Substitutions in a minibinder against an Aspergillus thioesterase domain-containing protein

An aspartate on one of the target's helices sits between leucines, a negative charge in otherwise greasy surroundings, with two tryptophans on nearby strands. This is the site that a 63-residue helical minibinder faces on a thioesterase domain-containing protein from Aspergillus. All structures and binding outcomes here come from computation, and none has been measured.

Target sequence: MSTSPVANHPLTRCLRSNPALTETTLYSDLPPTIRHSKDRYTLLDADKIASFPLIFWDPSSKSSTMIFHLGPSLSGYPGLVHGGVLATLLDEGFATALFKADPTRVPLTVDLNIRYRKAAPTGEVYALWASVHDADEDAAKVTGWIELLGTDADLAGDLNGERVVVSAEASFKWVRPVGI

Starting binder: DIAKWIAERHKDFFTKYHKTSARAGEKIIYRLDKLEEEGNPPTKEEANEIAEKYIEKAKKAMQ

This is the structural model for those sequences.
């Protein structure tokens, strides 16, 4: 049994009880020889993101939830997660949602429009929520946000977006994964 | 155990995929865990009362 704050988090346990969702980890679809390269996972470290984020996918709504802990070495200003790290997570989470929607193609980011809404303390568990929109043969759009998970937070405040630290919308273009 | 019983009892609410349903479920599990940590494991009736309060709040927020 994992003692990870991500694996034991009440949100993780709630999502695991929903049979409509599938659970994976970030990058779990990569070939084994690539998955183990530390150079590809520069944010994965004991004091950064200590374990691969968990991903829950809902195919009916084309949406995903990514759950992760942001450690102290991800700070920009002391105690606060660097804004560039949040942007990287948004890009990764949105691309992952598109890959779940169509695993035969590679999504390439065209634009990523970010609104930084609140400071994001390090040492906390976060959720990234992504929804795929307007997908066609050439392109897709994704919207979503990263929110701080509060164990004692009021539900109404959470539903009103009071814990959202960053929100975004993005456009992607599809590229065939078969390299020529 | 009790969380699974609650999920089944309210499965129409919890099988709809929403941010709202997931966040309500999170709060319910948090509250049940806290009661257990305090040495006061809830009965099924007590757990269901907690669940219904969060479900009702979530439904109102979706209106």
């Amino acid at each position: 049994m994992s003692t990870s704050p991500v694996a034991n988090h009440p949100l993780t346990r709630c999502l695991r009880s929903n049979p409509a969702l599938t659970e994976t980890t970030l990058y779990s679809d990569l070939p084994p020889t690539i998955r183990h390269s530390k150079d590809r996972y520069t944010l994965l470290d004991a004091d950064k993101i200590a374990s691969f984020p968990l991903i829950f996918w809902d195919p009916s709504s084309k949406s995903s939830t990514m759950i992760f802990h942001l450690g102290p070495s991800l700070s920009g200003y002391p105690g606060l997660v660097h804004g560039g790290v949040l942007a990287t997570l948004l890009d990764e989470g949105f691309a992952t949602a598109l890959f779940k929607a169509d695993p035969t193609r590679v999504p390439l980011t065209v634009d990523l429009n970010i609104r930084y809404r609140k400071a994001a303390p390090t040492g906390e568990v976060y959720a990234l929520w992504a929804s795929v929109h307007d997908a066609d043969e050439d392109a897709a759009k994704v919207t979503g946000w990263i929110e701080l998970l509060g164990t004692d937070a009021d539900l109404a405040g959470d539903l009103n977006g009071e814990r959202v630290v960053v929100s975004a919308e993005a456009s992607f273009k599809w590229v065939r994964p078969v390299g020529i | 155990d009790i969380a699974k019983w609650i999920a089944e009892r309210h499965k129409d609410f919890f099988t709809k995929y929403h941010k709202t349903s997931a966040r309500a479920g999170e709060k319910i599990i948090y509250r049940l865990d806290k009661l257990e940590e305090e040495g006061n494991p809830p009965t099924k009736e007590e757990a269901n009362e907690i669940a219904e309060k969060y479900i009702e709040k979530a439904k109102k927020a979706m209106q």

The binder's third helix supplies most of the starting interface. Its R23 and K27 pair with that aspartate, target D158, while K19 lies on target W129 and W145, and D33 pairs with target R13. Each design is built on and compared with the template, meaning the best binder so far. Substitutions always refer to the binder.

Predicted binding deteriorates after K27→Y. In the template, this third-helix lysine forms a salt bridge with target D158 and hydrogen bonds to the backbone of target G150 and A153. Tyrosine still lies against target L155 and makes hydrogen bonds to target D158 and R163, but the salt bridge and backbone bonds are gone. A flexible, positive side chain probably suits this cluster of oxygens better than a neutral ring. K27 stays.

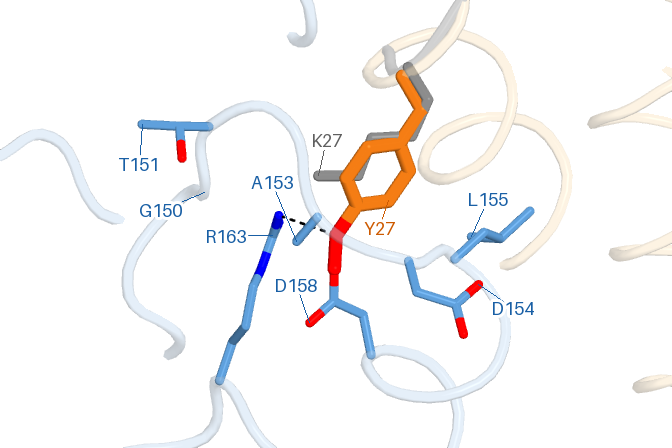
K27→Y beside target A153, L155, D158 and R163, with the old side chain in gray, the new one in orange and target residues in blue. These views use one predicted model apiece and draw its polar contacts as dashes; the text goes by what most predictions agree on, which may be fewer bonds.

Under A24→S, modelled binding is worse. The alanine, also in the third helix, only grazes target L155, and serine makes no lasting contact. The binder shifts, with its R23 losing the salt bridge to target D158 and its T20 leaving target L159. Serine is more polar and less helix-friendly than alanine, which may be enough to disturb the fit. The template is unchanged.

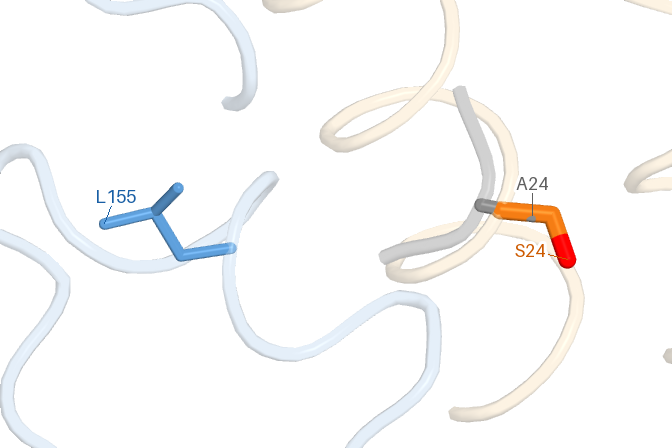
A24→S next to target L155.

R23→H seems to hurt predicted binding severely. From the third helix, arginine bridges target E147 and D158 and rests against D158 and L159. With histidine, the binder has no reliable placement on the target, so no new contacts can be read. Histidine is shorter and mostly uncharged, and presumably cannot span the two acids. R23 is retained.

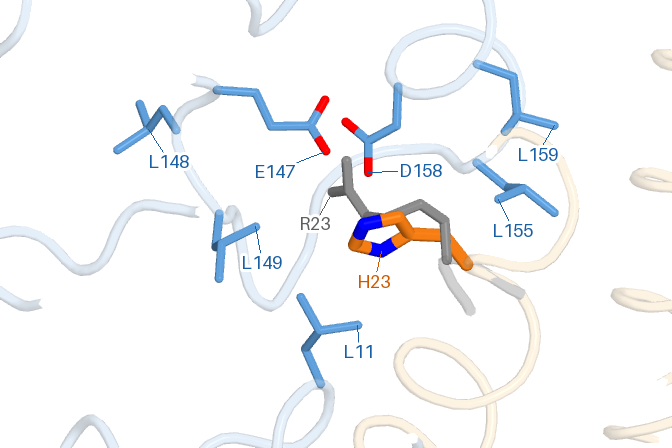
R23→H, overlaid on the template's pose, near target E147, L155, D158 and L159.

Looking at T20→K, the computed verdict is neutral. Threonine and lysine both lean on target L159 from the early part of the third helix, and the added charge finds no partner. Farther along, binder Y30 trades packing against target D152 for a hydrogen bond to it. The template keeps T20.

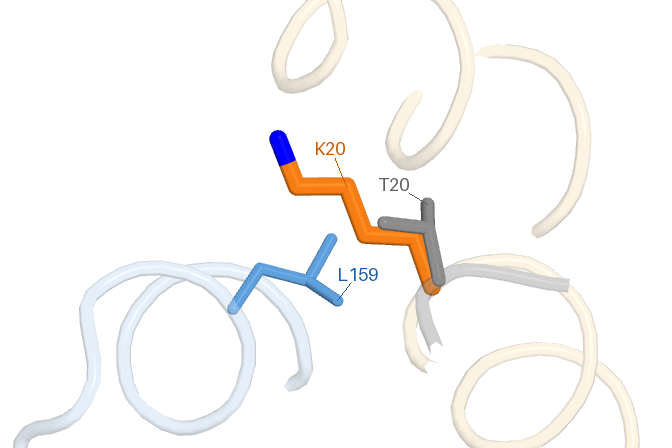
T20→K beside target L159.

Variant S21→A brings a predicted loss in affinity. This third-helix serine just brushes target C14, and alanine has no stable contact. The binder moves, again separating its R23 from target D158 and its T20 from target L159. The hydroxyl may support the binder's local shape, though its slight contact with the target does not explain the loss. The substitution is dropped.

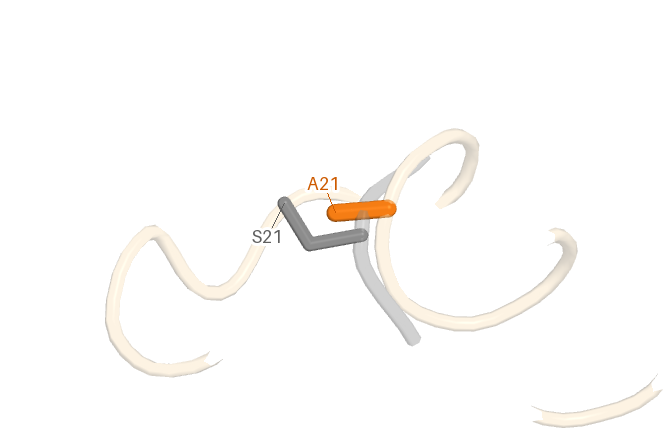
S21→A, with no target residue near enough to be drawn.

Modelled binding deteriorates after F14→H. In the binder's second helix, F14 takes part in a backbone hydrogen bond with target N18. Histidine lies against N18, but that bond disappears. The phenyl ring may help hold this stretch of backbone in position, a job that a smaller, more polar ring does less well. F14 remains.

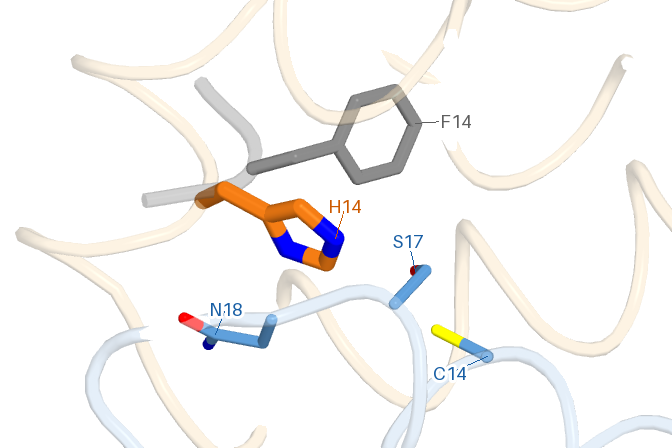
F14→H near target C14, S17 and N18.

Under A3→F, predicted binding is better. Alanine in the first helix makes no consistent contact, whereas phenylalanine reaches target C14 and S17. Binder Y54, in the fourth helix, also gains contact with target A153. The ring likely helps by covering a piece of target helix whose small side chains leave room for it. This design becomes the template.

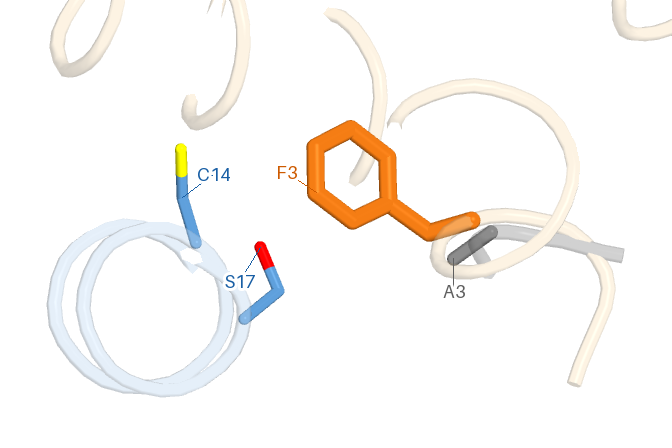
A3→F against target C14 and S17.

H18→F seems to help modelled binding. Histidine at the start of the third helix has no lasting hold on the target. Phenylalanine settles against target L21, D58, S63, S64, T65 and W129, while binder K57 loses its contact with target L155. A nonpolar ring plausibly buries more readily than histidine beside the leucine and tryptophan, even with polar residues lining the rest of the patch. F18 joins F3 in the template.

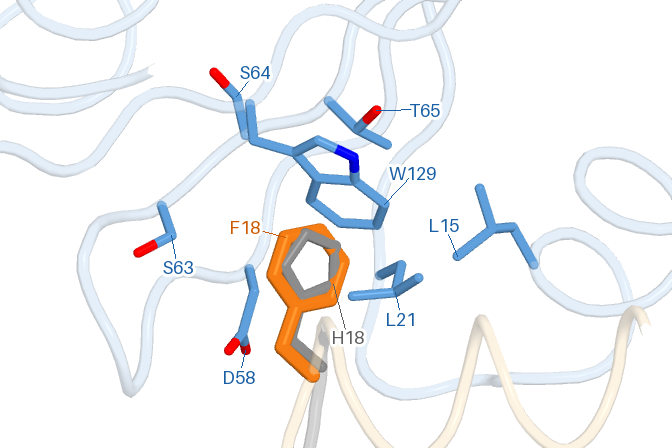
H18→F among target L21, D58, S63, S64, T65 and W129.

For K19→M, the predicted verdict is neutral. Lysine at this third-helix position lies on target W129 and W145, and methionine does the same. Both offer a flexible, largely nonpolar stalk to the rings, suggesting that the lysine's charge adds little. The template keeps K19.

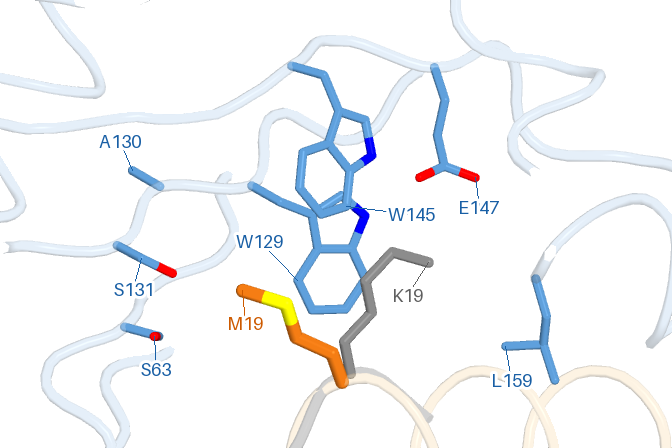
K19→M over target W129 and W145, with E147 and L159 nearby.

Variant A22→G shows no clear change in computed affinity. The third-helix alanine rests on target L15, while glycine only skims target L11, C14 and L15. Binder F18 gains contact with target L15 and F56, but binder K27 loses a salt bridge that it makes with target D152 in the current template. These changes may roughly cancel, and A22 stays.

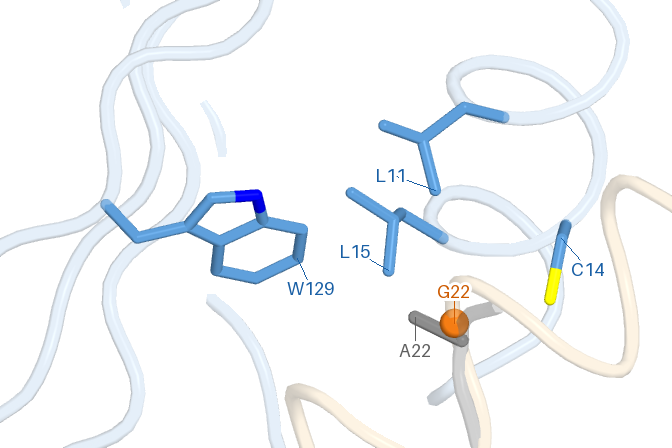
A22→G facing target L11, C14, L15 and W129.

Predicted binding remains comparable after A7→S. Either residue, in the first helix, comes only into light contact with target S17. The hydroxyl makes no new bond to the target, as might be expected at the rim of an interface. The substitution is not carried forward.

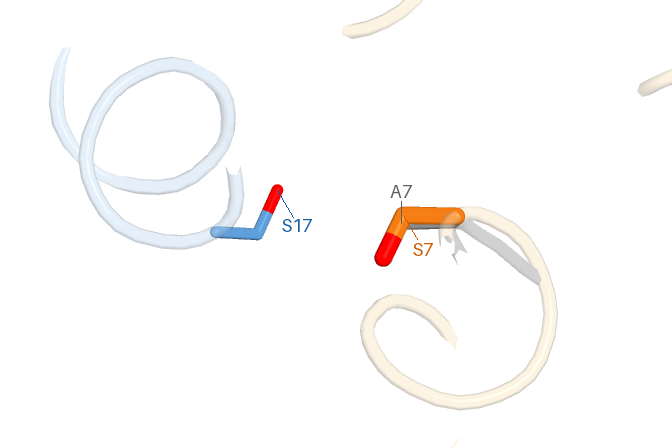
A7→S near target S17.

Under F14→Y, modelled binding is worse. Tyrosine preserves both the backbone hydrogen bond to target N18 and the contact with target C14 that this second-helix phenylalanine now has. Elsewhere there are some new contacts, but the third helix loosens: binder T20, A22 and R23 lose their packing on target L159, L15 and D158, respectively. Together with the histidine result, this suggests that the position prefers a wholly nonpolar ring. F14 is kept.

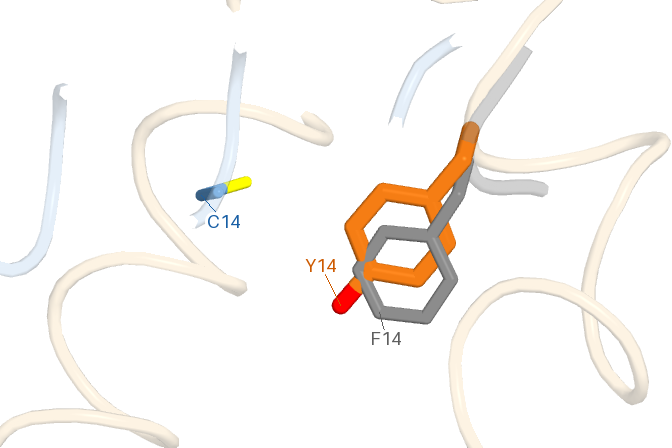
F14→Y beside target C14.

F3→Y seems to hurt predicted binding. The first-helix ring still covers target C14 and S17, and its hydroxyl gains no bond to the target. Binder K27 loses its contacts with target D152 and D154, and binder Y30 leaves target A153. Burying an unpaired hydroxyl could be costly, but the local contacts do not account for these more distant losses. F3 stays in the template.

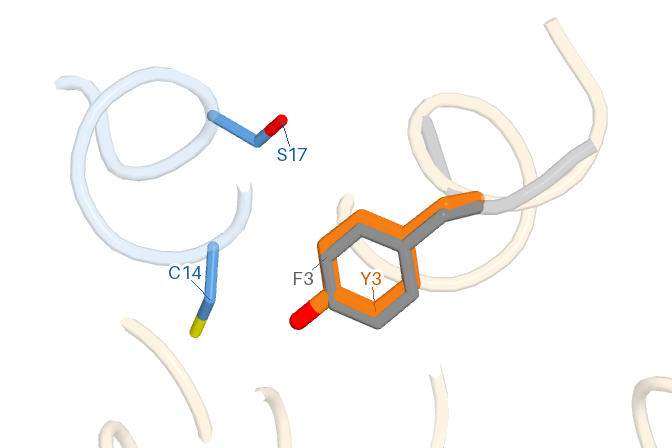
F3→Y against target C14 and S17.

Looking at K19→Y, the computed verdict is favorable. Tyrosine keeps the lysine's contacts with target W129 and W145, extends to target L159 and E147, and forms a hydrogen bond with E147. Binder R23 also comes to rest on target W129, while binder T20 leaves target L159. Since methionine made no difference here, the gain probably comes from the broad ring and its paired hydroxyl, and not simply from removing a charge. Y19 enters the template.

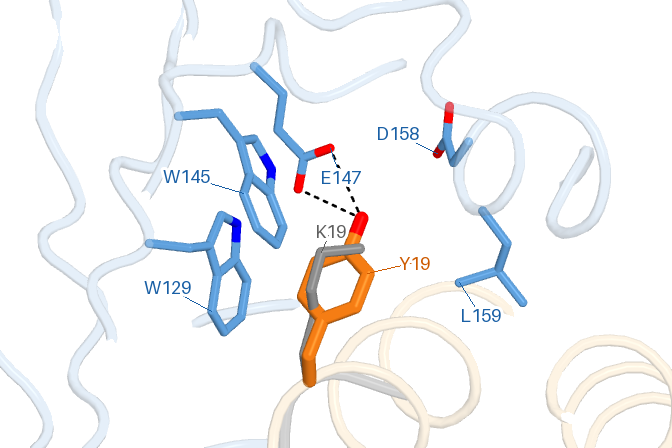
K19→Y among target W129, W145, E147, D158 and L159.

Variant A24→P brings a large loss in predicted affinity. Proline presses on target L155, which alanine only grazes, but binder Y19 loses its packing on target E147 and L159, and binder A22 leaves target L15. Proline lacks the backbone NH that a helix needs, so it probably distorts the third helix and displaces its neighbors. As with serine, a poorer helix former fares worse here. A24 is retained.

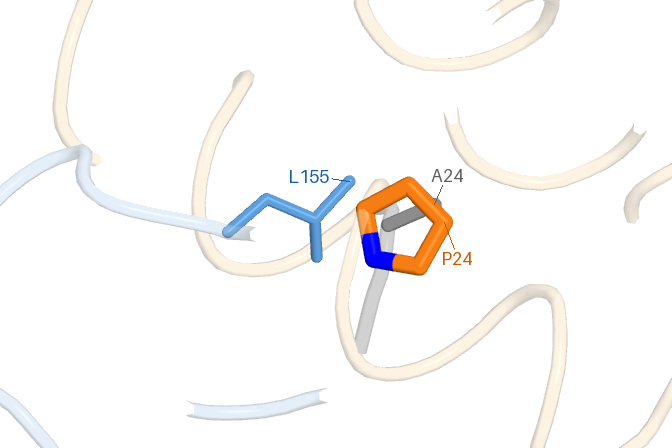
A24→P next to target L155.

The best design overall is the template carrying A3→F/H18→F/K19→Y. It is predicted to bind far better than the starting binder, and its interface is modelled with confidence.

Final binder: DIFKWIAERHKDFFTKYFYTSARAGEKIIYRLDKLEEEGNPPTKEEANEIAEKYIEKAKKAMQ

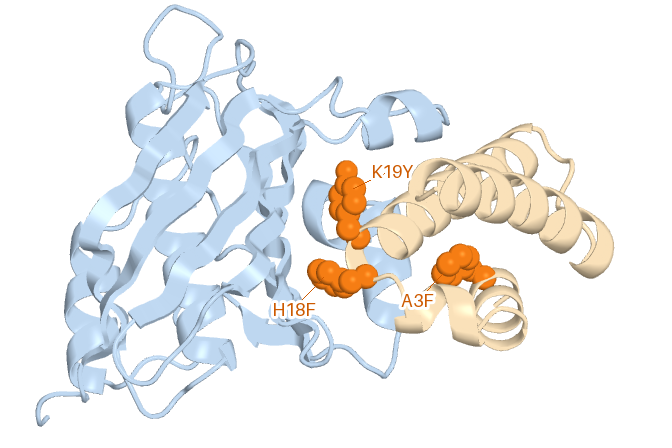
The final complex, with the target in pale blue, the binder in pale orange and the side chains that differ from the start as orange spheres.

For this target, the predictions favor a third helix that combines long, positive side chains with aromatic rings. Binder R23 pairs with target E147 and D158, and binder K27 with target D152 and D158. Phenylalanine is favored at binder position 18, against target L21, T65 and W129, and at position 3, over target C14 and S17. Position 19 does best with tyrosine, which covers the target's tryptophans and bonds to E147. Binder E26, I29, Y30, R31, D33 and Y54 complete the interface along target H9 to C14 and T151 to L155, but no substitution tests their importance.

The predictions also favor keeping binder F14, S21 and A24, whose side chains may matter mainly for shape, while positions 7, 20 and 22 tolerate the one alternative tried at each. They weigh against tyrosine at 3 or 14, histidine at 14, alanine at 21 and serine at 24, and against trading the charge at 27 for a ring. The changes they disfavor most are histidine in place of R23 and proline at 24, in the middle of the main binding helix.